The starting design is a 91-residue minibinder with four helices, and modelling finds no dependable way for it to sit on its target, a Roadblock/LAMTOR2 domain-containing protein from a Euryarchaeota archaeon. All structures and binding effects described here are computed, and none has been measured.

Target sequence: MIRSERMVRGRTTSMMEDPPLEIRVPSADDAMGRTLDLLANEITSVRALVVGDRSGLPIASAFRSPTSLTTTAMATLALSAATKVTSSLNLPDPTDILIEAGTSRVLVRLLGNGFTLTSVFSLDENLGLVKLAMEARGREIREILDEMA

Starting binder sequence: RFKLEGYDEEVYERIVKRLHRRVVEELEEENGEELSREDRVDVLVIILFGDEEFIKIIAEKFGKSPDELIEQIEERLEEVVEEVEEEAEEQ

The two are predicted to dock like this:
């Protein structure tokens, strides 16, 4: 028998808020967390910020959110499709994927070796500045990921 | 869709990650080589959404009927759920 869809998660969703009831304190031993926190401060409207592996599974997030798993899976699926588009046109692999949906943007940045960095933020943000911040923090995240291997 | 009941987000994510790893490892053993990134993503999409088209694609690639692939995933899910639930009781 196929198991039922998850029915418990609805109340844990908190889009732009801090994790529930705990005061967030940056860890001195957690370089990934510090880097994500810096990026979250650079993109002031950000409400999701997630690092994903090659398979689309989340490695780290700046927010405690029940959507991290779906976000990285969706980002990785989009990467596969975008890579097929660029390959069929004899272009290099994509560097970014941008999605505009209503008043929000989703930016997926490829970090290399299949890793991704995904942010969800308001259309009010300066996209050029977001891209620069994602590029800079993305390089730092990639160095951290490489050291963990 | 391979649906899961009564789990909070952390437990749900643990189940999905472990299930994905088990299914991928089993397919790699049967096929004798590592799965591509696209295949790994497709397996994840199957687990998360139960997408019939992705099931057909992966099943065909690995010489299985769609039902055989579904059964394989369900068997691993039963194992993973039992393991994760036992770990939660120990905490």
């Amino acid at each position: 028998m196929i198991r039922s869809e998850r029915m418990v998660r609805g109340r844990t969703t908190s889009m732009m808020e801090d994790p529930p009831l705990e005061i967030r304190v940056p860890s001195a031993d957690d370089a990934m967390g510090r880097t994500l926190d810096l990026l979250a401060n650079e993109i002031t409207s950000v409400r999701a910020l997630v690092v994903g592996d090659r398979s689309g599974l989340p490695i780290a997030s700046a927010f405690r959110s029940p959507t991290s798993l779906t976000t990285t899976a969706m980002a990785t699926l989009a990467l596969s499709a975008a890579t097929k588009v660029t390959s069929s046109l004899n272009l290099p692999d994509p560097t970014d994927i941008l999605i505009e949906a209503g008043t929000s943007r989703v930016l997926v940045r490829l970090l290399g070796n299949g890793f991704t960095l995904t942010s969800v933020f308001s259309l009010d943000e300066n996209l050029g500045l977001v891209k620069l911040a994602m590029e800079a923090r993305g390089r730092e995240i990639r160095e951290i990921l490489d050291e963990m291997a | 869709r391979f649906k899961l009941e009564g789990y909070d987000e952390e437990v749900y994510e643990r189940i999905v990650k472990r299930l994905h790893r088990r299914v991928v490892e089993e397919l790699e053993e049967e096929n004798g080589e590592e799965l591509s990134r696209e295949d790994r993503v497709d397996v994840l999409v199957i687990i998360l959404f139960g997408d019939e088209e992705f099931i057909k694609i992966i099943a065909e690639k690995f010489g299985k009927s769609p039902d055989e692939l579904i059964e394989q995933i369900e068997e691993r899910l039963e194992e993973v759920v039992e393991e994760v639930e036992e770990e939660a009781e120990e905490q």

Each variant makes one or more changes to the binder and is compared with the baseline, the best design so far, from which it is built.

## Variant 1: E9Y, R37D

E9Y lies in helix 1 and R37D in helix 2; without a settled pose, neither original residue has assignable contacts. The pair is predicted to boost binding and becomes the baseline. Y9 rests against target R64, S65 and P66, while D37 forms a salt bridge with target R54. An aromatic surface and a complementary charge may both help, though their effects are not separated.

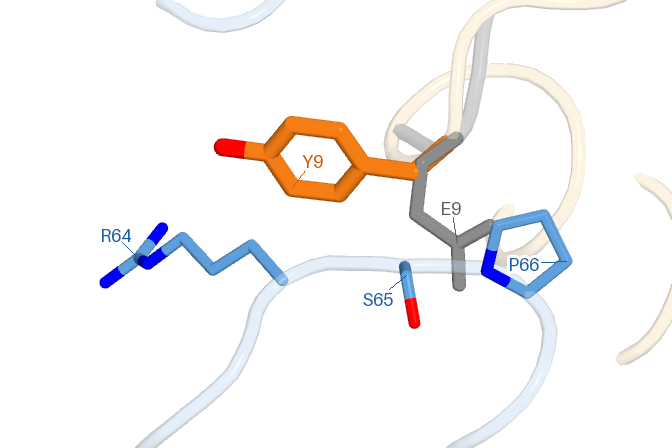
E9Y, with the old side chain (gray) overlaid on the new (orange) beside target R64, S65 and P66 (blue). Only one of the repeated predictions is pictured each time, with dashes for its possible hydrogen bonds; the text counts only contacts that most of the models share.

## Variant 2: L44N

In helix 2, L44N replaces a leucine lying against target G56, L57 and A73. This single change is predicted to boost binding greatly and is carried forward. N44 still touches target L57 and hydrogen-bonds to the backbone of S55 and G56. The binder shifts, bringing Y9 against target L69. The amide probably satisfies polar backbone groups that leucine could only cover.

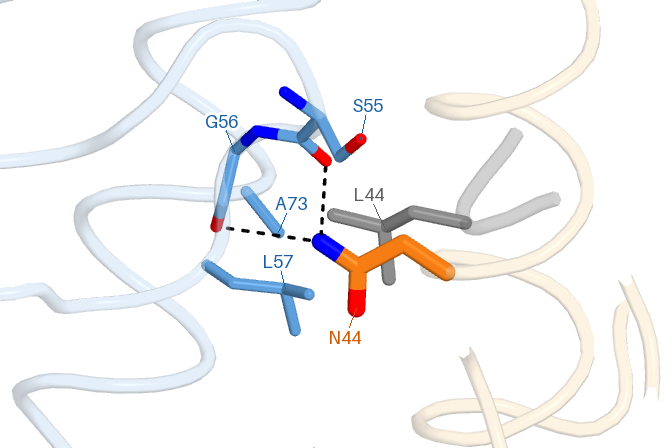
L44N beside target S55, G56, L57 and A73.

## Variant 3: L77Q, E85D

L77Q and E85D alter two helix 4 residues with no lasting target contact. Predicted binding is essentially unchanged, so the baseline stays. Neither new residue engages the target, and although Y9 slips off target L69, that contact appears dispensable.

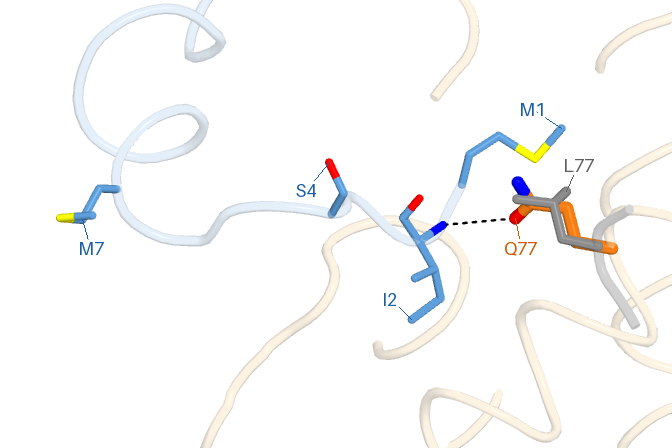
Binder change L77Q, shown with target M1, I2, S4 and M7.

## Variant 4: R40K

R40, in helix 2, only grazes target S55, and R40K preserves its positive charge. The prediction hardly moves, and the baseline stands. The pose shifts, but lysine makes the same glancing contact, suggesting that arginine offers nothing special here.

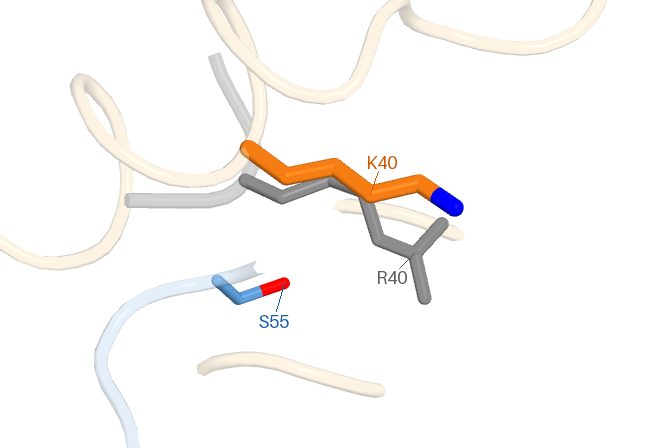
R40K beside target S55.

## Variant 5: Y12D, E38D, L48Q

Y12D in helix 1 and L48Q in helix 2 replace residues that press against target L69, while E38D shortens the helix 2 partner of target K84. Together they are predicted to diminish binding sharply and are discarded. No reliable pose remains. Plausibly, polar groups cannot replace the hydrophobic cover over the target leucine, and aspartate may be too short for the salt bridge.

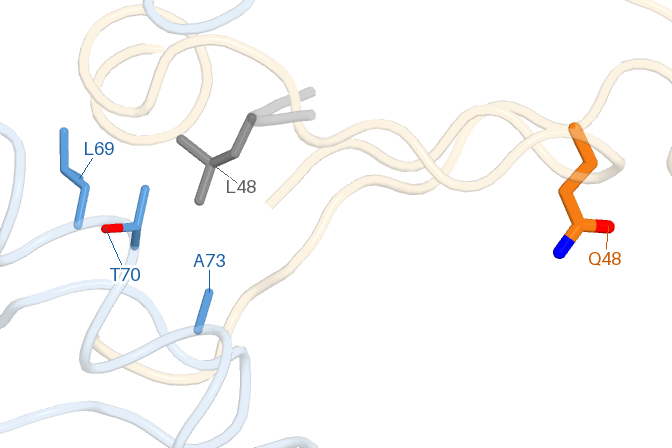
L48Q overlaid on the baseline pose, with target L69, T70 and A73.

## Variant 6: Y7D, E10K, I73M

E10K reverses a helix 1 charge that pairs with target R64. Y7D, in a loop, and I73M, in helix 4, replace residues without steady contacts. The combination is predicted to diminish binding and is set aside. K10 loses the salt bridge, D7 merely brushes target R64, and Y9 and V45 leave target L69 and M74, respectively. Placing lysine near arginine is the likeliest cost.

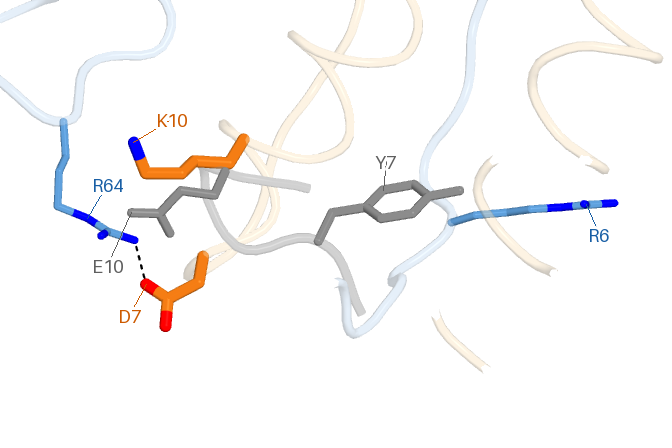
E10K and Y7D with target R6 and R64.

## Variant 7: H20V, D51E

H20V replaces a helix 1 histidine resting on target L57, and D51E lengthens a loop residue with no regular partner. These changes are predicted to diminish binding, so neither is kept. V20 still meets target L57, now joined by binder K17 and R21, but N44 loses its packing there and F54 leaves target L77. The smaller side chain may let the binder settle less favorably.

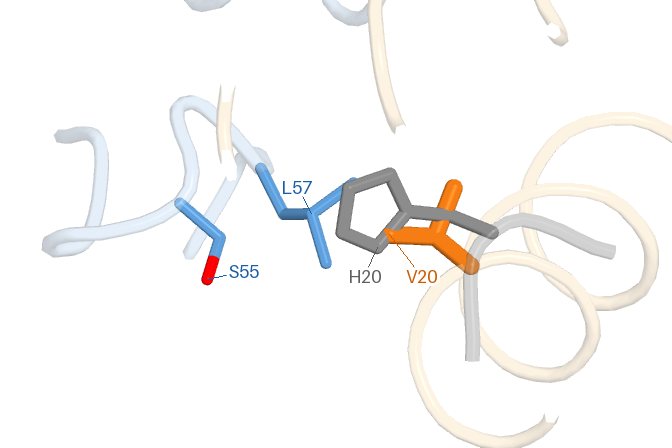
H20V beside target S55 and L57.

## Variant 8: K3I, D37L, V81W

K3I alters a loop residue touching target R6, D37L removes the acid paired with target R54, and V81W enlarges a helix 4 residue outside the interface. Predicted binding is greatly diminished, and the baseline is retained. The binder can no longer be placed with confidence. Losing the salt bridge is one possible cause, but tryptophan could also disturb the binder's fold.

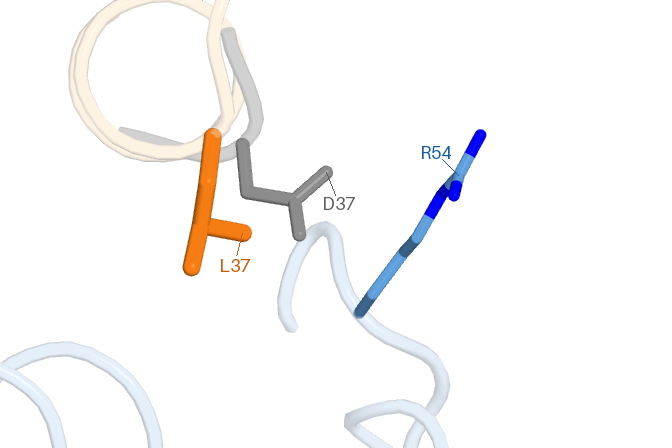
D37L overlaid on the baseline pose, with target R54.

## Variant 9: V41T, V45A, D51S

In helix 2, V41T replaces a valine against target S55, T76 and L77, and V45A trims one against target M74. D51S alters the noncontacting loop position. The set is predicted to diminish binding and is dropped. T41 keeps target T76 and L77 and hydrogen-bonds to the R54 backbone, A45 scarcely reaches target L77, and F49 gains target A73. The new contacts apparently fail to repay the lost hydrophobic bulk.

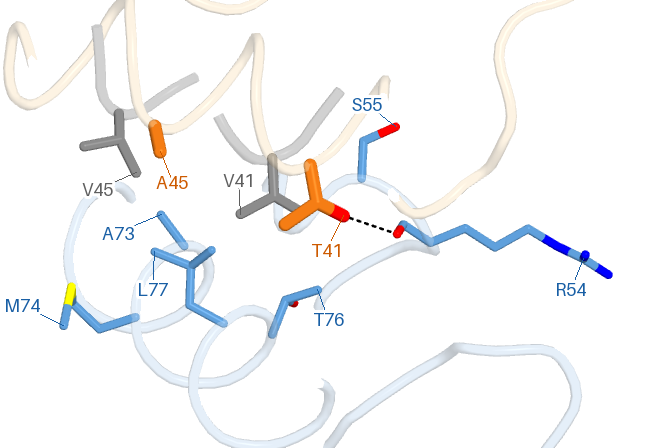
V41T and V45A among target R54, S55, M74, T76 and L77.

## Variant 10: E13Q, N44Y, I73A

E13Q alters a helix 1 residue against target P58, N44Y replaces the asparagine bonded to target S55 and G56, and I73A shrinks a noncontacting residue. The result is a steep fall in predicted binding, and the baseline holds. Q13 moves to target L69, and L48 gains target T70. Y44 lies against target G56, L57 and A73 and hydrogen-bonds to the L69 backbone. Given variant 2, losing asparagine's bonds to the loop probably outweighs these gains.

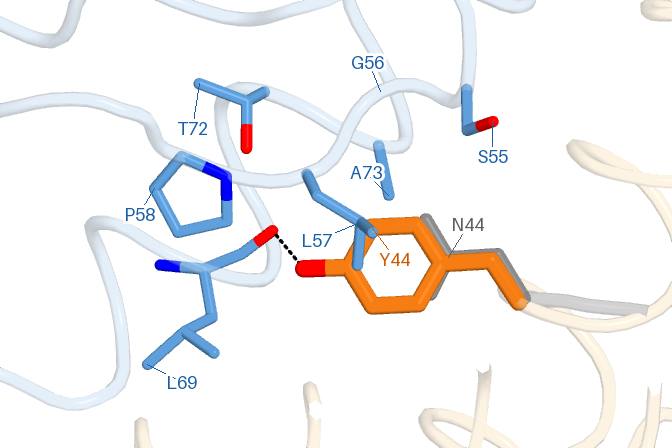
N44Y with target S55, G56, L57, L69 and A73.

## Variant 11: Y9M, E13H

Y9M replaces the ring spanning target R64, S65, P66 and L69, while E13H replaces the neighbor of target P58. The two are predicted to diminish binding strongly and are not adopted. M9 retains the tyrosine's partners except target L69, which H13 now touches in place of P58. The loss may reflect the missing flat ring, the vacated proline contact, or both.

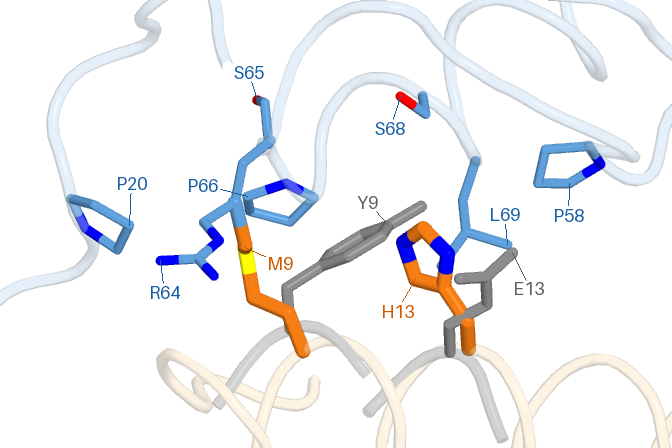
Y9M and E13H with target P58, R64, S65, P66 and L69.

## Variant 12: E38L, E74L

E38L removes the salt bridge partner of target K84, and E74L replaces a helix 4 glutamate that skims target I2 and R3. Binding is predicted to diminish greatly, leaving the baseline in place. L38 only brushes target S80, L74 has no stable partner, and Y9 leaves target L69. The broken salt bridge seems the most likely cause.

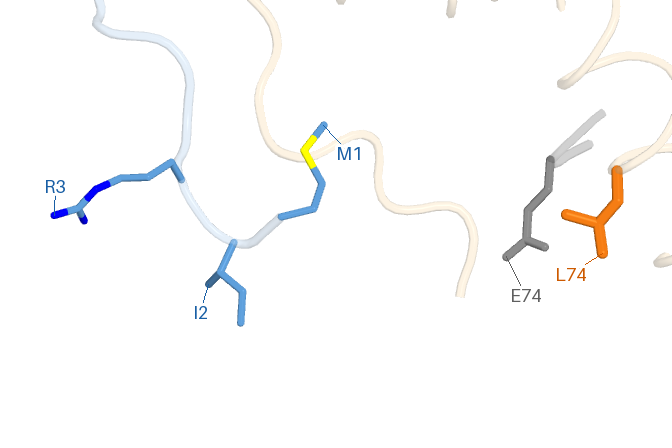
E74L with target M1, I2 and R3.

## Variant 13: V41I, E74D

V41I enlarges the valine against target S55, T76 and L77, and E74D shortens the glutamate near target I2 and R3. The predicted effect is neutral, and neither change is kept. I41 has the same partners as valine, D74 has none that persist, and Y9 leaves target L69. Position 41 appears to tolerate a little more hydrophobic bulk, and the light contact at 74 seems unimportant.

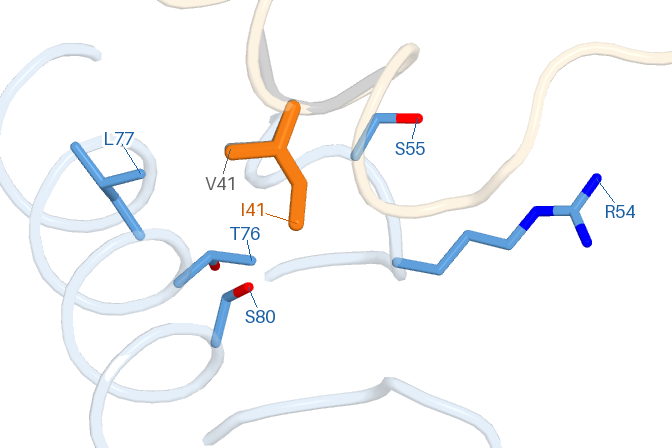
V41I, old overlaid on new, with target S55, T76 and L77.

## Variant 14: V45L, L48Y, I55G

V45L and L48Y enlarge residues touching target M74 and L69, respectively, while I55G removes a helix 3 side chain touching target I2. This trio is predicted to diminish binding severely and is rejected. No trustworthy pose emerges. Larger side chains may crowd the interface, and glycine may destabilize helix 3.

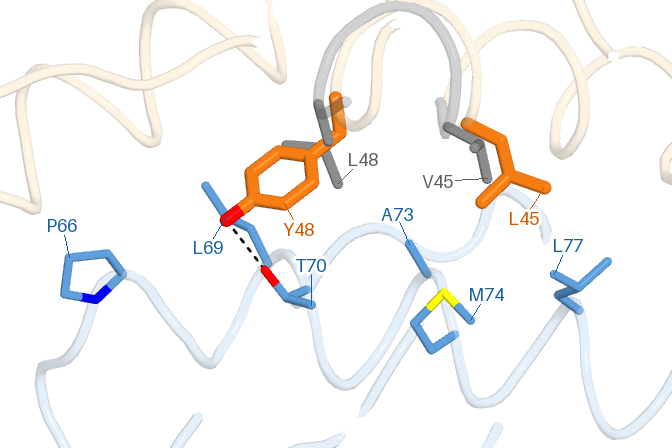
L48Y and V45L with target L69, T70, A73, M74 and L77.

## Variant 15: F49D

F49D puts an acid in place of a helix 2 ring lying on target T70 and M74. Predicted binding stays about level, and the baseline keeps phenylalanine. The pose shifts, and D49 makes no consistent contact. The contacts do not explain this tolerance, but the ring apparently contributes little.

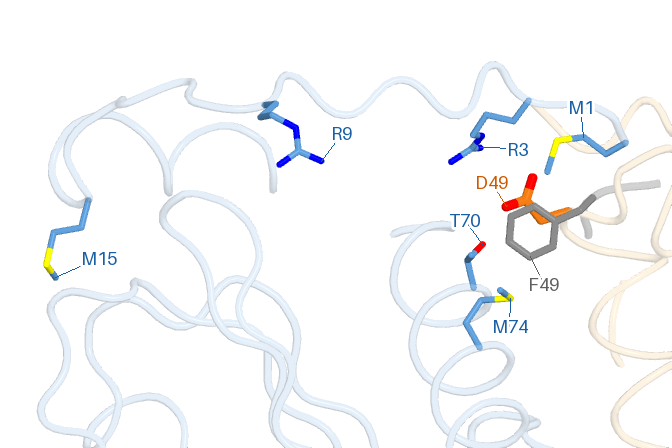
F49D with target residues including T70 and M74.

## Variant 16: H20N, R40F

H20N replaces the histidine on target L57, and R40F the arginine grazing target S55. Jointly they are predicted to diminish binding by a wide margin, so the baseline remains. N20 keeps target L57 and F40 settles against target S55. However, E13 leaves target P58, and N44 loses its hydrogen bond to target S55 and its packing on L57. Disturbing N44 may be the main cost.

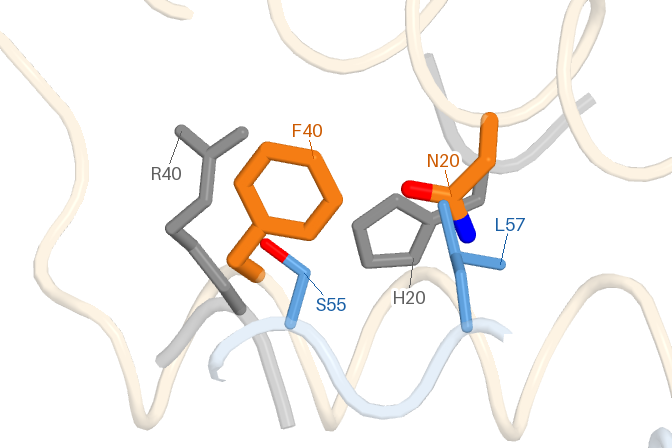
R40F and H20N beside target S55 and L57.

## Variant 17: L4M, E10D, R40K

L4M alters a loop residue without steady contacts, E10D shortens the acid paired with target R64, and R40K revisits the light contact with target S55. The three are predicted to boost binding and enter the baseline. D10 keeps the salt bridge, M4 remains unengaged, and K40 still skims target S55. The pose shifts, taking V45 off target M74. R40K alone is neutral, so the shorter acid may position helix 1 better, but the contacts do not establish the cause.

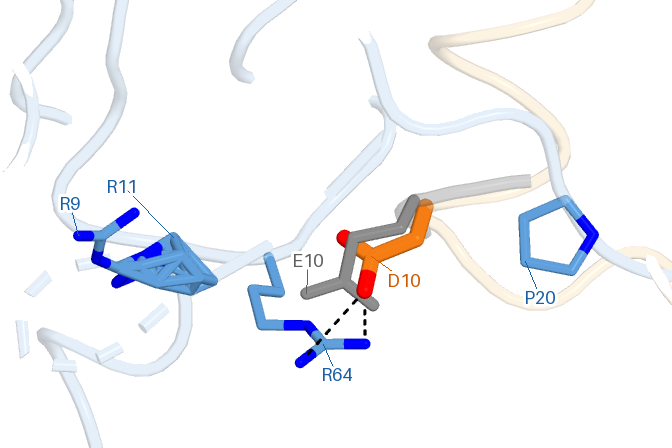
E10D, old overlaid on new, with target R9, R11, P20 and R64.

## Variant 18: G50E, A88V

G50E, in a loop, and A88V, in helix 4, replace residues with no sustained target contact. They leave predicted binding much the same and are not retained. Despite a shift in pose, neither new side chain finds a partner, which probably explains the indifference.

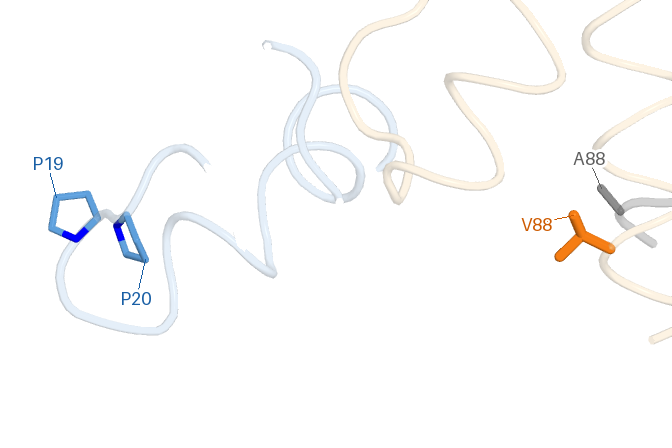
A88V with target P19 and P20.

## The final design

The best design is variant 17, which carries L4M, E9Y, E10D, R37D, R40K and L44N. Together these changes are predicted to boost binding greatly over the start, and the interface is modelled with confidence.

Final binder sequence: RFKMEGYDYDVYERIVKRLHRRVVEELEEENGEELSDEDKVDVNVIILFGDEEFIKIIAEKFGKSPDELIEQIEERLEEVVEEVEEEAEEQ

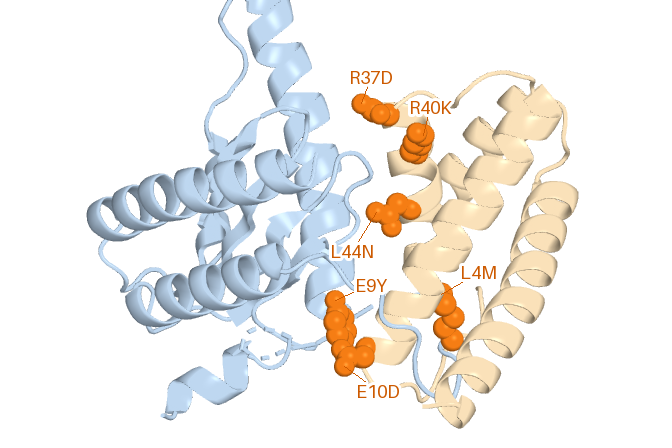
The final complex, with the target pale blue, the binder pale orange and side chains that differ from the start as orange spheres.

## What this target wants

The predictions favor a binder that uses helices 1 and 2 to cover a hydrophobic patch while satisfying the polar groups around it. The clearest preference is for asparagine at binder position 44, whose small amide bonds to the backbone of target S55 and G56. Most other preferences are inferred from combined changes and are less certain.

For packing, the models favor tyrosines at binder positions 9 and 12 against target P66 and L69, leucine at 48 against target L69, and compact hydrophobic residues against target L77: valine or isoleucine at 41 and valine at 45. Binder E13 on target P58 and binder H20 on target L57 also appear worth preserving. Acids suit the surrounding positive charges, with binder D10 facing target R64, D37 facing target R54 and E38 facing target K84.

The predictions disfavor removing or reversing those charges, making the residues over target L69 strongly polar, crowding positions 45 and 48, and displacing N44. Binder position 49 appears forgiving, and extra contacts elsewhere seem a poor trade for hydrogen bonds to the target's loop.